Researcher: The target is the 2Fe-2S ferredoxin-type domain of Na(+)-translocating NADH-quinone reductase subunit F from Chlamydia felis: CKLKINNDDSLTKTVDSGHSLLSSLLDSGIPIPSPCGGKATCKQCKVKIVKGADQPLETDRATFSKRQLEQGWRLSCQTKVQHDMNLEIEERY

The starting design is an 84-residue minibinder: SNMSLEEIREKLSKFYDKEAVEAMIKEAEKSERAQMYLEWGAEHGGAYLEGIINALVDAPRPEAREVAKRLMKIIVEYIKRKQQ

Backbone model:
């Protein structure tokens, strides 16, 4: 699967499917905060999936407003990589 | 990498004992991935480091999983020492 990041082809990452988006981004050298270790309790692993977002999970609905969900906001630790995605990731919080 | 190994050692020593920090530095000397993860932890704190290591145990690439497992072992051994 290809993850295109911040509309920048030089940041495109090729990752195997079936792993969390969080672990795939960390593996690719992209720091995403996750003090809870991917348990969806800290709510810090936020990414915006501008293309390829799946239906929100209950953890996403508990974290984001309806407008944010429509824009593609998701918790990356709860998102499984199953197809290509275009992401927007904020540099450094 | 923006941080020297000496800077990483200094910052990590705020969160872990000497035995754990030296083991982490040895991993960073062998692996650019280990150095990158430890630098992220040094910048953001021990809970950040432990969180990303937990997430990386199931990462796509075996190289990332192996580094995460070695760092996890160091942290688990540190925790066991502090429980005694």
């Amino acid at each position: 699967c290809k993850l295109k990041i911040n509309n920048d082809d030089s940041l495109t990452k090729t990752v195997d499917s079936g792993h969390s988006l969080l672990s795939s981004l960390l593996d690719s050298g992209i720091p995403i905060p996750s003090p809870c270790g991917g348990k969806a309790t800290c709510k810090q692993c936020k990414v915006k999936i501008v293309k390829g977002a799946d239906q929100p999970l209950e953890t996403d609905r508990a974290t984001f407003s309806k407008r944010q969900l429509e824009q593609g906001w998701r918790l990356s630790c709860q998102t499984k990589v199953q197809h290509d995605m275009n992401l927007e990731i904020e540099e450094r919080y | 990498s923006n941080m020297s190994l000496e800077e990483i050692r200094e910052k990590l020593s705020k969160f872990y004992d000497k035995e754990a920090v030296e083991a982490m530095i040895k991993e960073a000397e062998k692996s650019e991935r280990a150095q990158m993860y430890l630098e992220w932890g040094a910048e953001h704190g021990g809970a950040y480091l432990e969180g990303i290591i937990n997430a990386l145990v199931d990462a796509p690439r075996p190289e990332a999983r192996e580094v995460a497992k070695r760092l996890m072992k160091i942290i688990v051994e540190y925790i066991k020492r502090k429980q005694q």

Where do they meet?

Modeller: On a short target helix, Leu22 to Ser28, and its flanking loops. The binder's Arg33 forms a salt bridge with target Asp27, which binder Leu56, Ala59, Pro60, Arg61 and Ala64 also surround. Binder Trp40 and Tyr48 lie against the target loop from Gly29 to Pro33. All structures and outcomes here are model predictions, so experiments might show otherwise.

Researcher: What does the binder mutation Arg61 to Lys do?

Modeller: It is predicted to bind worse. Arg61 rests against target Asp27 and hydrogen-bonds to it through its own backbone. Lysine keeps the charge, yet gives no reliable pose, so arginine's broad, flat tip may matter.

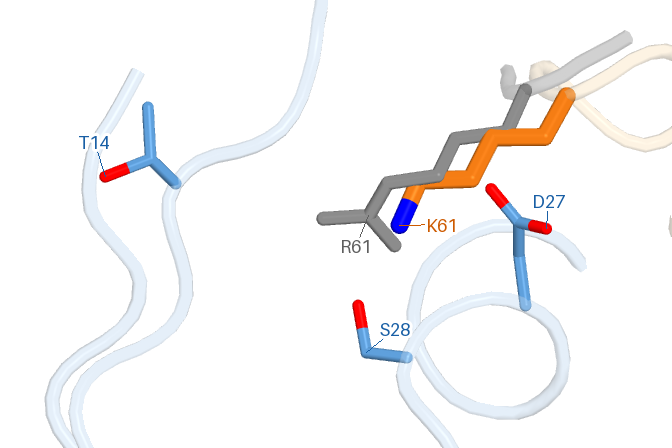
Arg61 to Lys near target Thr14, Asp27 and Ser28, with the old side chain gray, the new one orange and target residues blue. Here and below, any dashes link polar atoms that lie close in one sampled model; a bond that most other predictions lack is treated as absent in the text.

Researcher: And Leu56 to Lys?

Modeller: That is predicted to bind far worse. Leu56 sits against target Leu26 and Asp27, while the lysine variant cannot be placed with confidence. Burying a charge beside Leu26 probably costs more than the nearby acid repays.

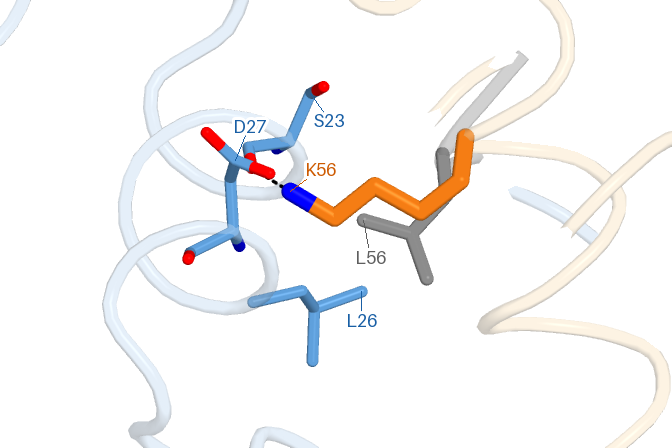
Leu56 to Lys, with target Ser23, Leu26 and Asp27.

Researcher: What about Ala59 to Thr?

Modeller: Again the variant is predicted to bind much worse. Ala59, in a binder loop, touches target Asp27. Threonine leaves the pose uncertain, perhaps because its branched side chain needs more room.

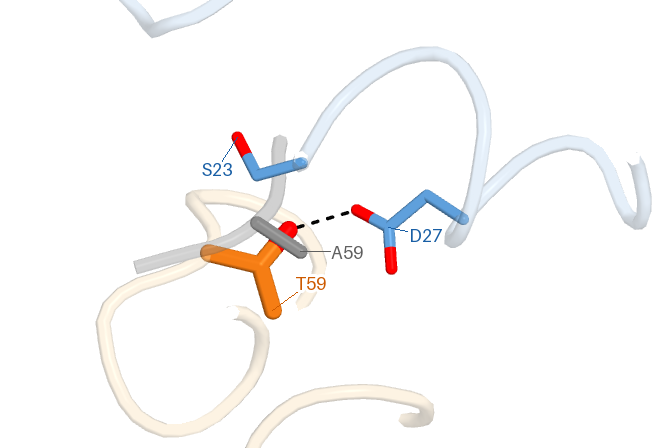
Ala59 to Thr, with target Ser23 and Asp27.

Researcher: How does Tyr37 to Met fare?

Modeller: Worse binding is predicted, with no dependable pose. Tyr37, on the binder's third helix, only grazes target Leu26 and Asp27, so its contacts hardly explain the loss.

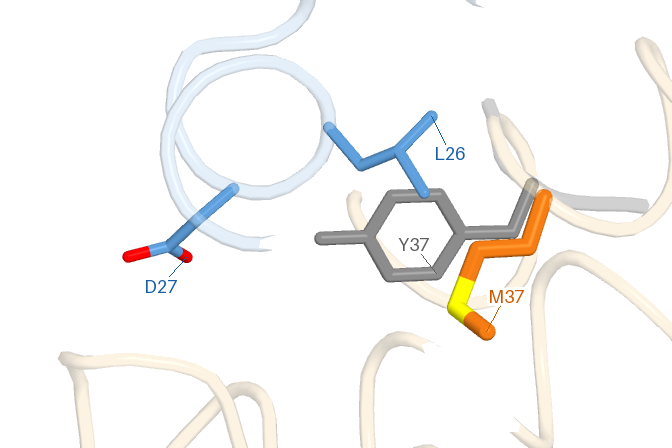
Tyr37 to Met, with target Leu26 and Asp27.

Researcher: And Gly51 to Trp, on the fourth helix?

Modeller: This too is predicted to bind worse. Gly51 brushes target Ser34, Pro35 and Gly37. With tryptophan no clear arrangement emerges, suggesting that the large ring crowds this loop.

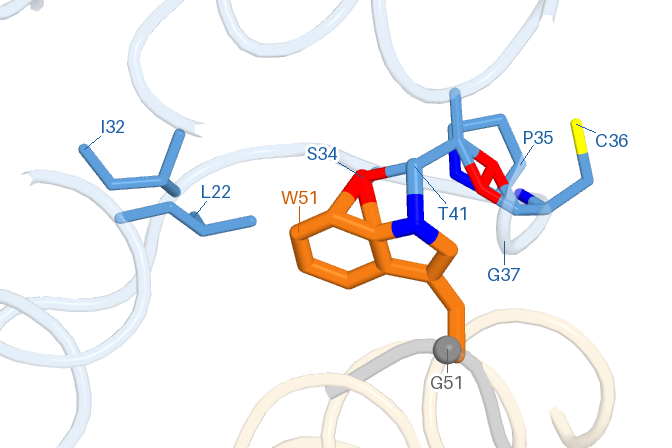
Gly51 to Trp, with nearby target residues including Ser34, Pro35 and Gly37.

Researcher: What happens with Ala55 to Tyr?

Modeller: It is predicted to bind about the same. Alanine touches target Leu22; tyrosine also reaches Ser23, Leu26, Ser34, Gly37 and Gly38, and hydrogen-bonds to Ser20. The pose shifts, bringing binder Trp40 against target Leu26 and binder Tyr48 against Pro31, with a hydrogen bond to its backbone. However, the binder loses hydrogen bonds from Arg33 to Asp27 and from Asp58 to His19, plus Leu56's contact with Asp27. Gains and losses seem to cancel, and the starting sequence remains the working design.

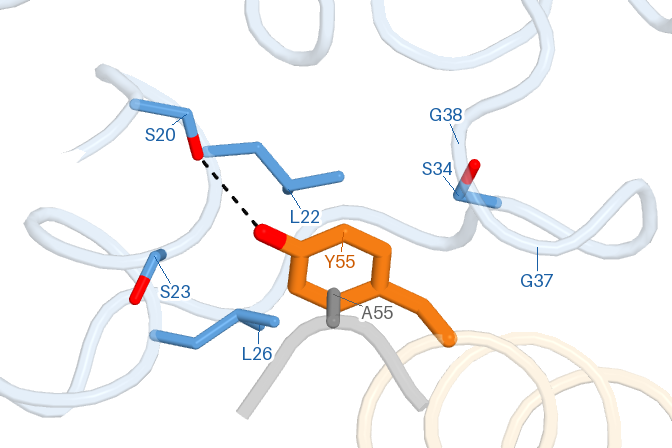
Ala55 to Tyr, with target residues including Ser20, Leu22 and Leu26.

Researcher: Next is Pro60 to Met.

Modeller: The variant is predicted to bind far worse. Pro60 nestles against target His19, Ser24 and Asp27, whereas methionine yields no trustworthy pose. Proline's rigid ring may hold the binder loop in shape.

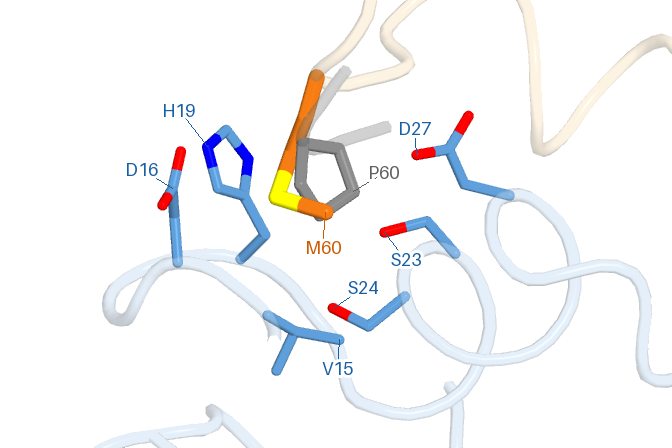
Pro60 to Met, with target residues including His19, Ser24 and Asp27.

Researcher: What about Trp40 to Tyr together with Asp58 to Gln?

Modeller: The pair is predicted to bind worse. Trp40 covers target Gly29, Ile30 and Pro31, and Asp58's backbone hydrogen-bonds to target His19. The variant's placement is unresolved. A smaller ring might cover less of the loop, but neither mutation can be singled out.

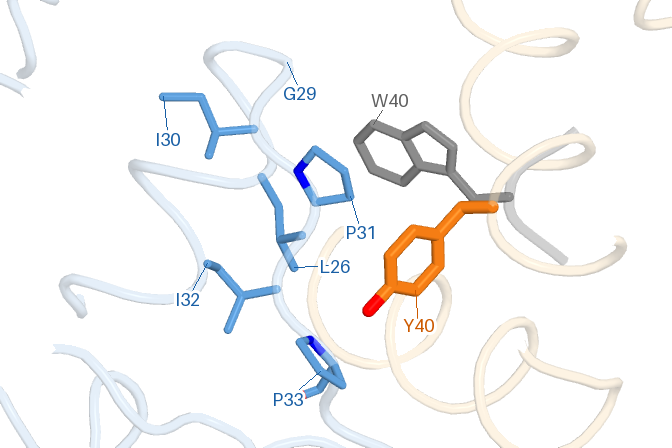
Trp40 to Tyr, with target residues including Gly29, Ile30 and Pro31.

Researcher: And Tyr48 to Phe?

Modeller: This one is predicted to bind far better and becomes the working design. Tyrosine contacts target Pro33, while phenylalanine spans Pro31, Ile32 and Pro33. Dropping the hydroxyl probably lets the ring settle more fully onto this nonpolar stretch.

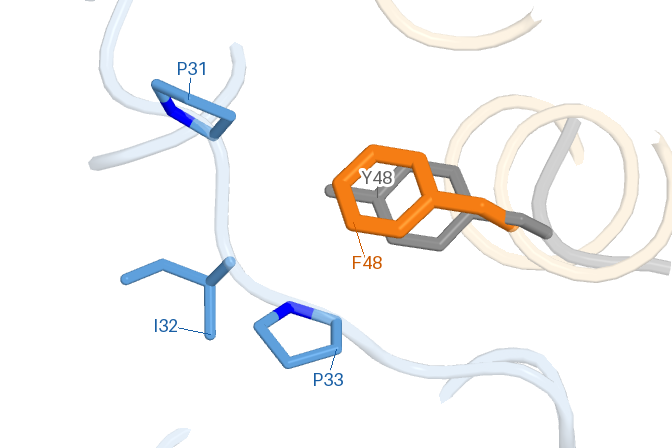
Tyr48 to Phe, with target Pro31, Ile32 and Pro33.

Researcher: From there, what does Pro60 to Glu do?

Modeller: It is predicted to bind much worse. Glutamate touches and hydrogen-bonds to target His19 but gives up proline's contacts with Ser24 and Asp27. Binder Leu56 and Ala59 also leave Asp27, and Asp58 loses its bond to His19. The new bond apparently cannot replace the fit proline gives the loop.

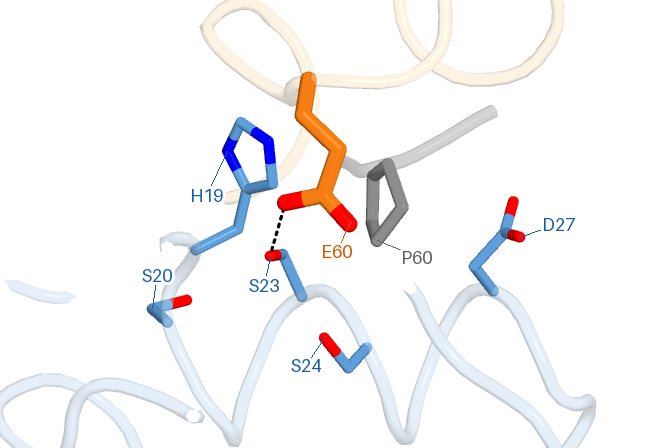
Pro60 to Glu, with target residues including His19, Ser24 and Asp27.

Researcher: How about Ile52 to Phe with Leu56 to Phe?

Modeller: Together they are predicted to bind far worse. Both original side chains meet target Leu26, and Leu56 also meets Asp27. No convincing pose remains. The rings may overfill the space, though either could be responsible alone.

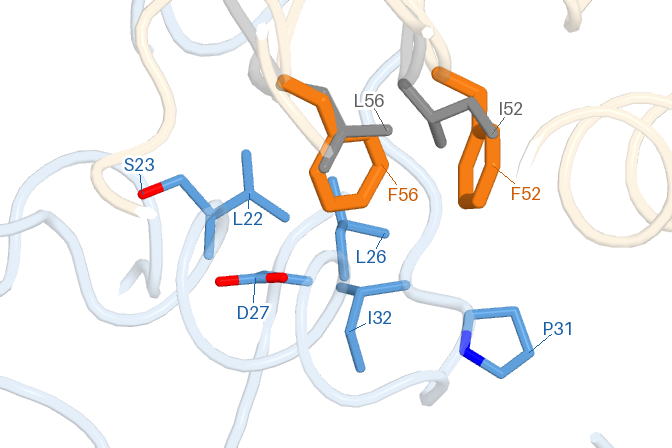
Ile52 to Phe and Leu56 to Phe, laid onto the earlier design's pose, with target residues including Leu26 and Asp27.

Researcher: And Pro60 to Thr?

Modeller: Much worse binding is predicted. Proline's seat on target His19, Ser24 and Asp27 gives way to an uncertain pose. Threonine is close in size, so the ring's shape or rigidity likely matters more than bulk.

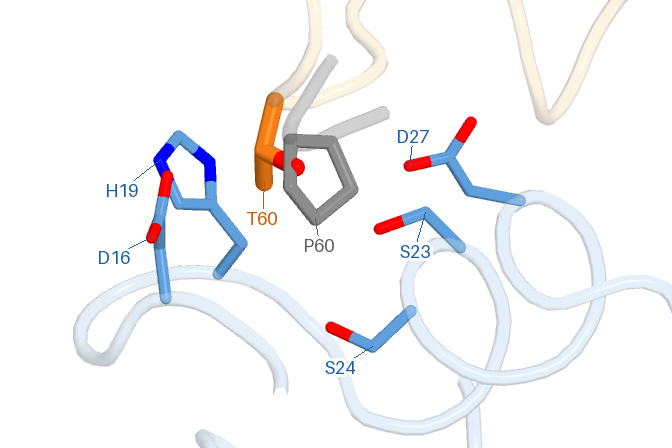
Pro60 to Thr, with target residues including His19, Ser24 and Asp27.

Researcher: What of Asn54 to Ser plus Pro60 to His?

Modeller: That combination is predicted to bind far worse. Asn54 lies against target Gly37, which serine scarcely reaches. Histidine hydrogen-bonds to target His19 but leaves Ser24 and Asp27. The pose shifts, separating binder Ala55 from Leu22 and Leu56 from Asp27, and breaking Asp58's bond to His19. This resembles the glutamate trial, although serine may contribute.

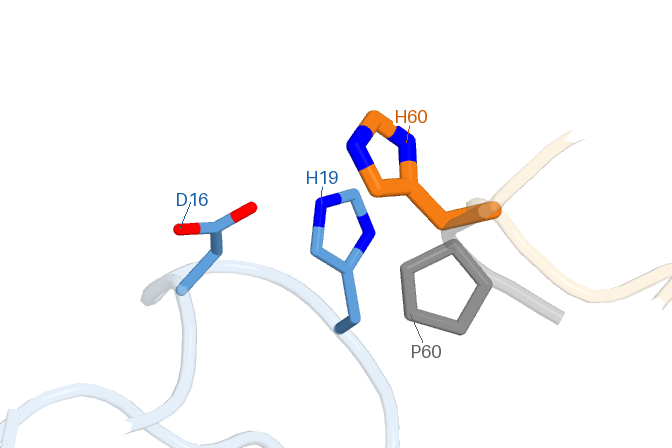
Pro60 to His, with the old binder laid onto the new pose, beside target Asp16 and His19.

Researcher: What does Ile52 to Thr do?

Modeller: It is predicted to bind better, so it joins Phe48 in the working design. Both side chains touch target Leu26, and the contacts reveal no clear cause. Threonine keeps the branching with less bulk, which may ease the fit.

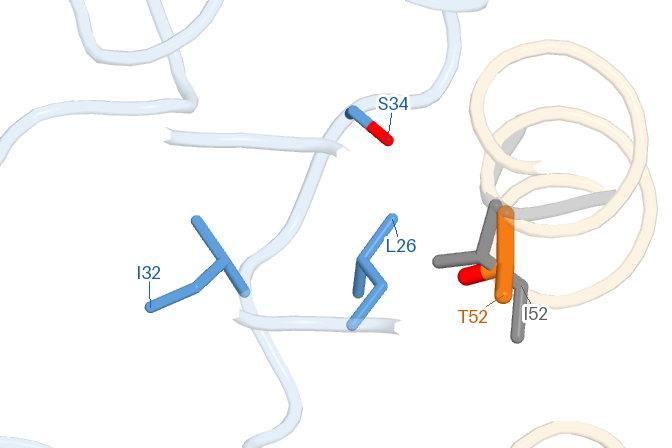
Ile52 to Thr, with target Leu26, Ile32 and Ser34.

Researcher: And Ala47 to Ser with Val57 to Met?

Modeller: The pair is predicted to bind better, and both carry forward. Position 47 skims target Pro35 before and after, and position 57 makes no lasting target contact with either residue. Elsewhere, binder Arg61 gains a hydrogen bond to the backbone of target Thr14. The benefit may be indirect, and neither mutation can take sole credit.

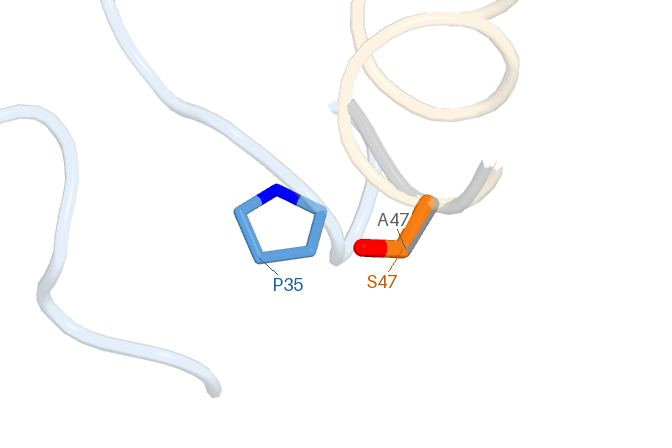
Ala47 to Ser, with target Pro35.

Researcher: What about Ser47 to Asn?

Modeller: Predicted binding is essentially unchanged, so serine stays. Both residues only brush target Pro35, which suggests some freedom at this edge.

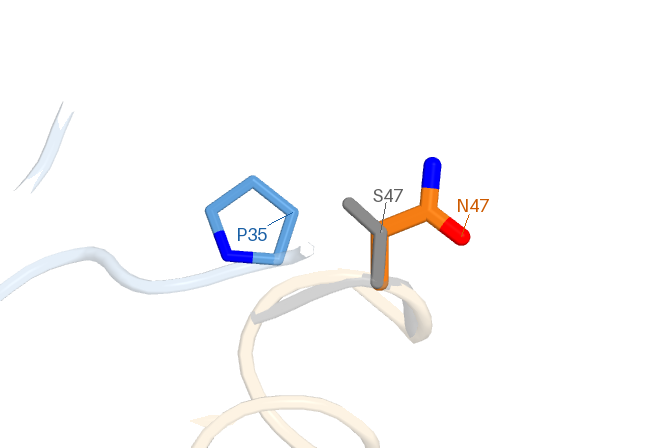
Ser47 to Asn, with target Pro35.

Researcher: And Met36 to Asn?

Modeller: It is predicted to bind worse. Met36 rests on target Gly29, while asparagine keeps no stable contact. Glycine leaves its backbone exposed, and the shorter, polar side chain probably fails to cover it.

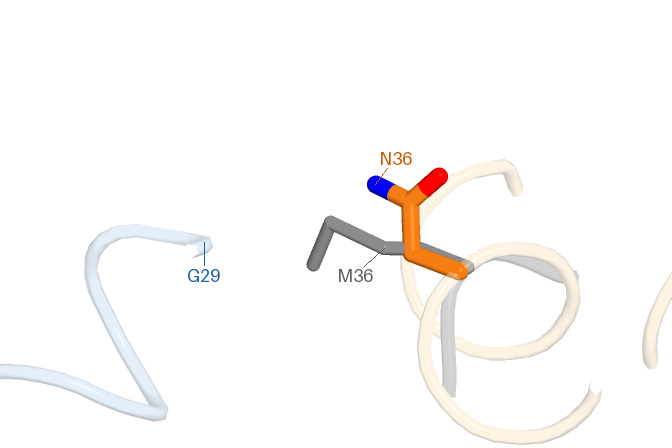
Met36 to Asn, with target Gly29.

Researcher: Which design comes out best overall?

Modeller: The one carrying Ala47 to Ser, Tyr48 to Phe, Ile52 to Thr and Val57 to Met. It is predicted to bind far better than the start, with a confidently modelled interface: SNMSLEEIREKLSKFYDKEAVEAMIKEAEKSERAQMYLEWGAEHGGSFLEGTINALMDAPRPEAREVAKRLMKIIVEYIKRKQQ

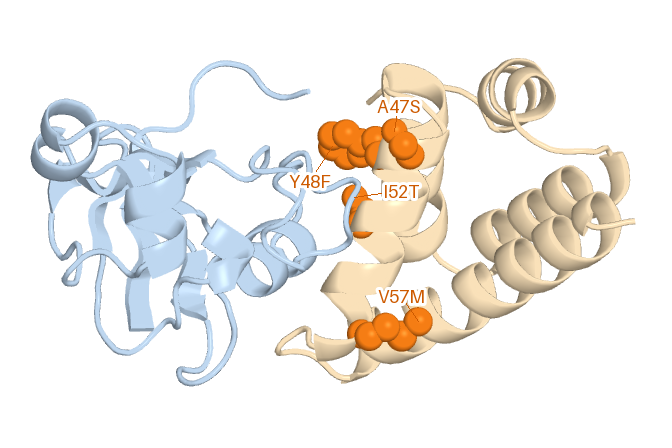
The final complex, with the target pale blue, the binder pale orange and side chains that differ from the start as orange spheres.

Researcher: So what does this target want from a binder?

Modeller: The predictions favor a close fit around target Asp27. Binder Arg33 and Arg61 both form salt bridges with it in the final model, while Leu56, Ala59, Pro60 and Ala64 enclose it. Proline is preferred at 60, alanine over threonine at 59, and arginine over lysine at 61.

Along target Gly29 to Pro33, they favor nonpolar cover from binder Met36, Trp40 and especially Phe48. Against target Leu26, they prefer compact threonine at binder position 52 and leucine at 56. Ser47 and Met57 help as a pair, and Tyr37 is worth keeping despite its light contact.

They disfavor lysine at 56, phenylalanines at 52 and 56 together, tryptophan at 51 and asparagine at 36. Extra contacts, as with Tyr55, bring no predicted gain when existing ones to Asp27 and His19 are given up.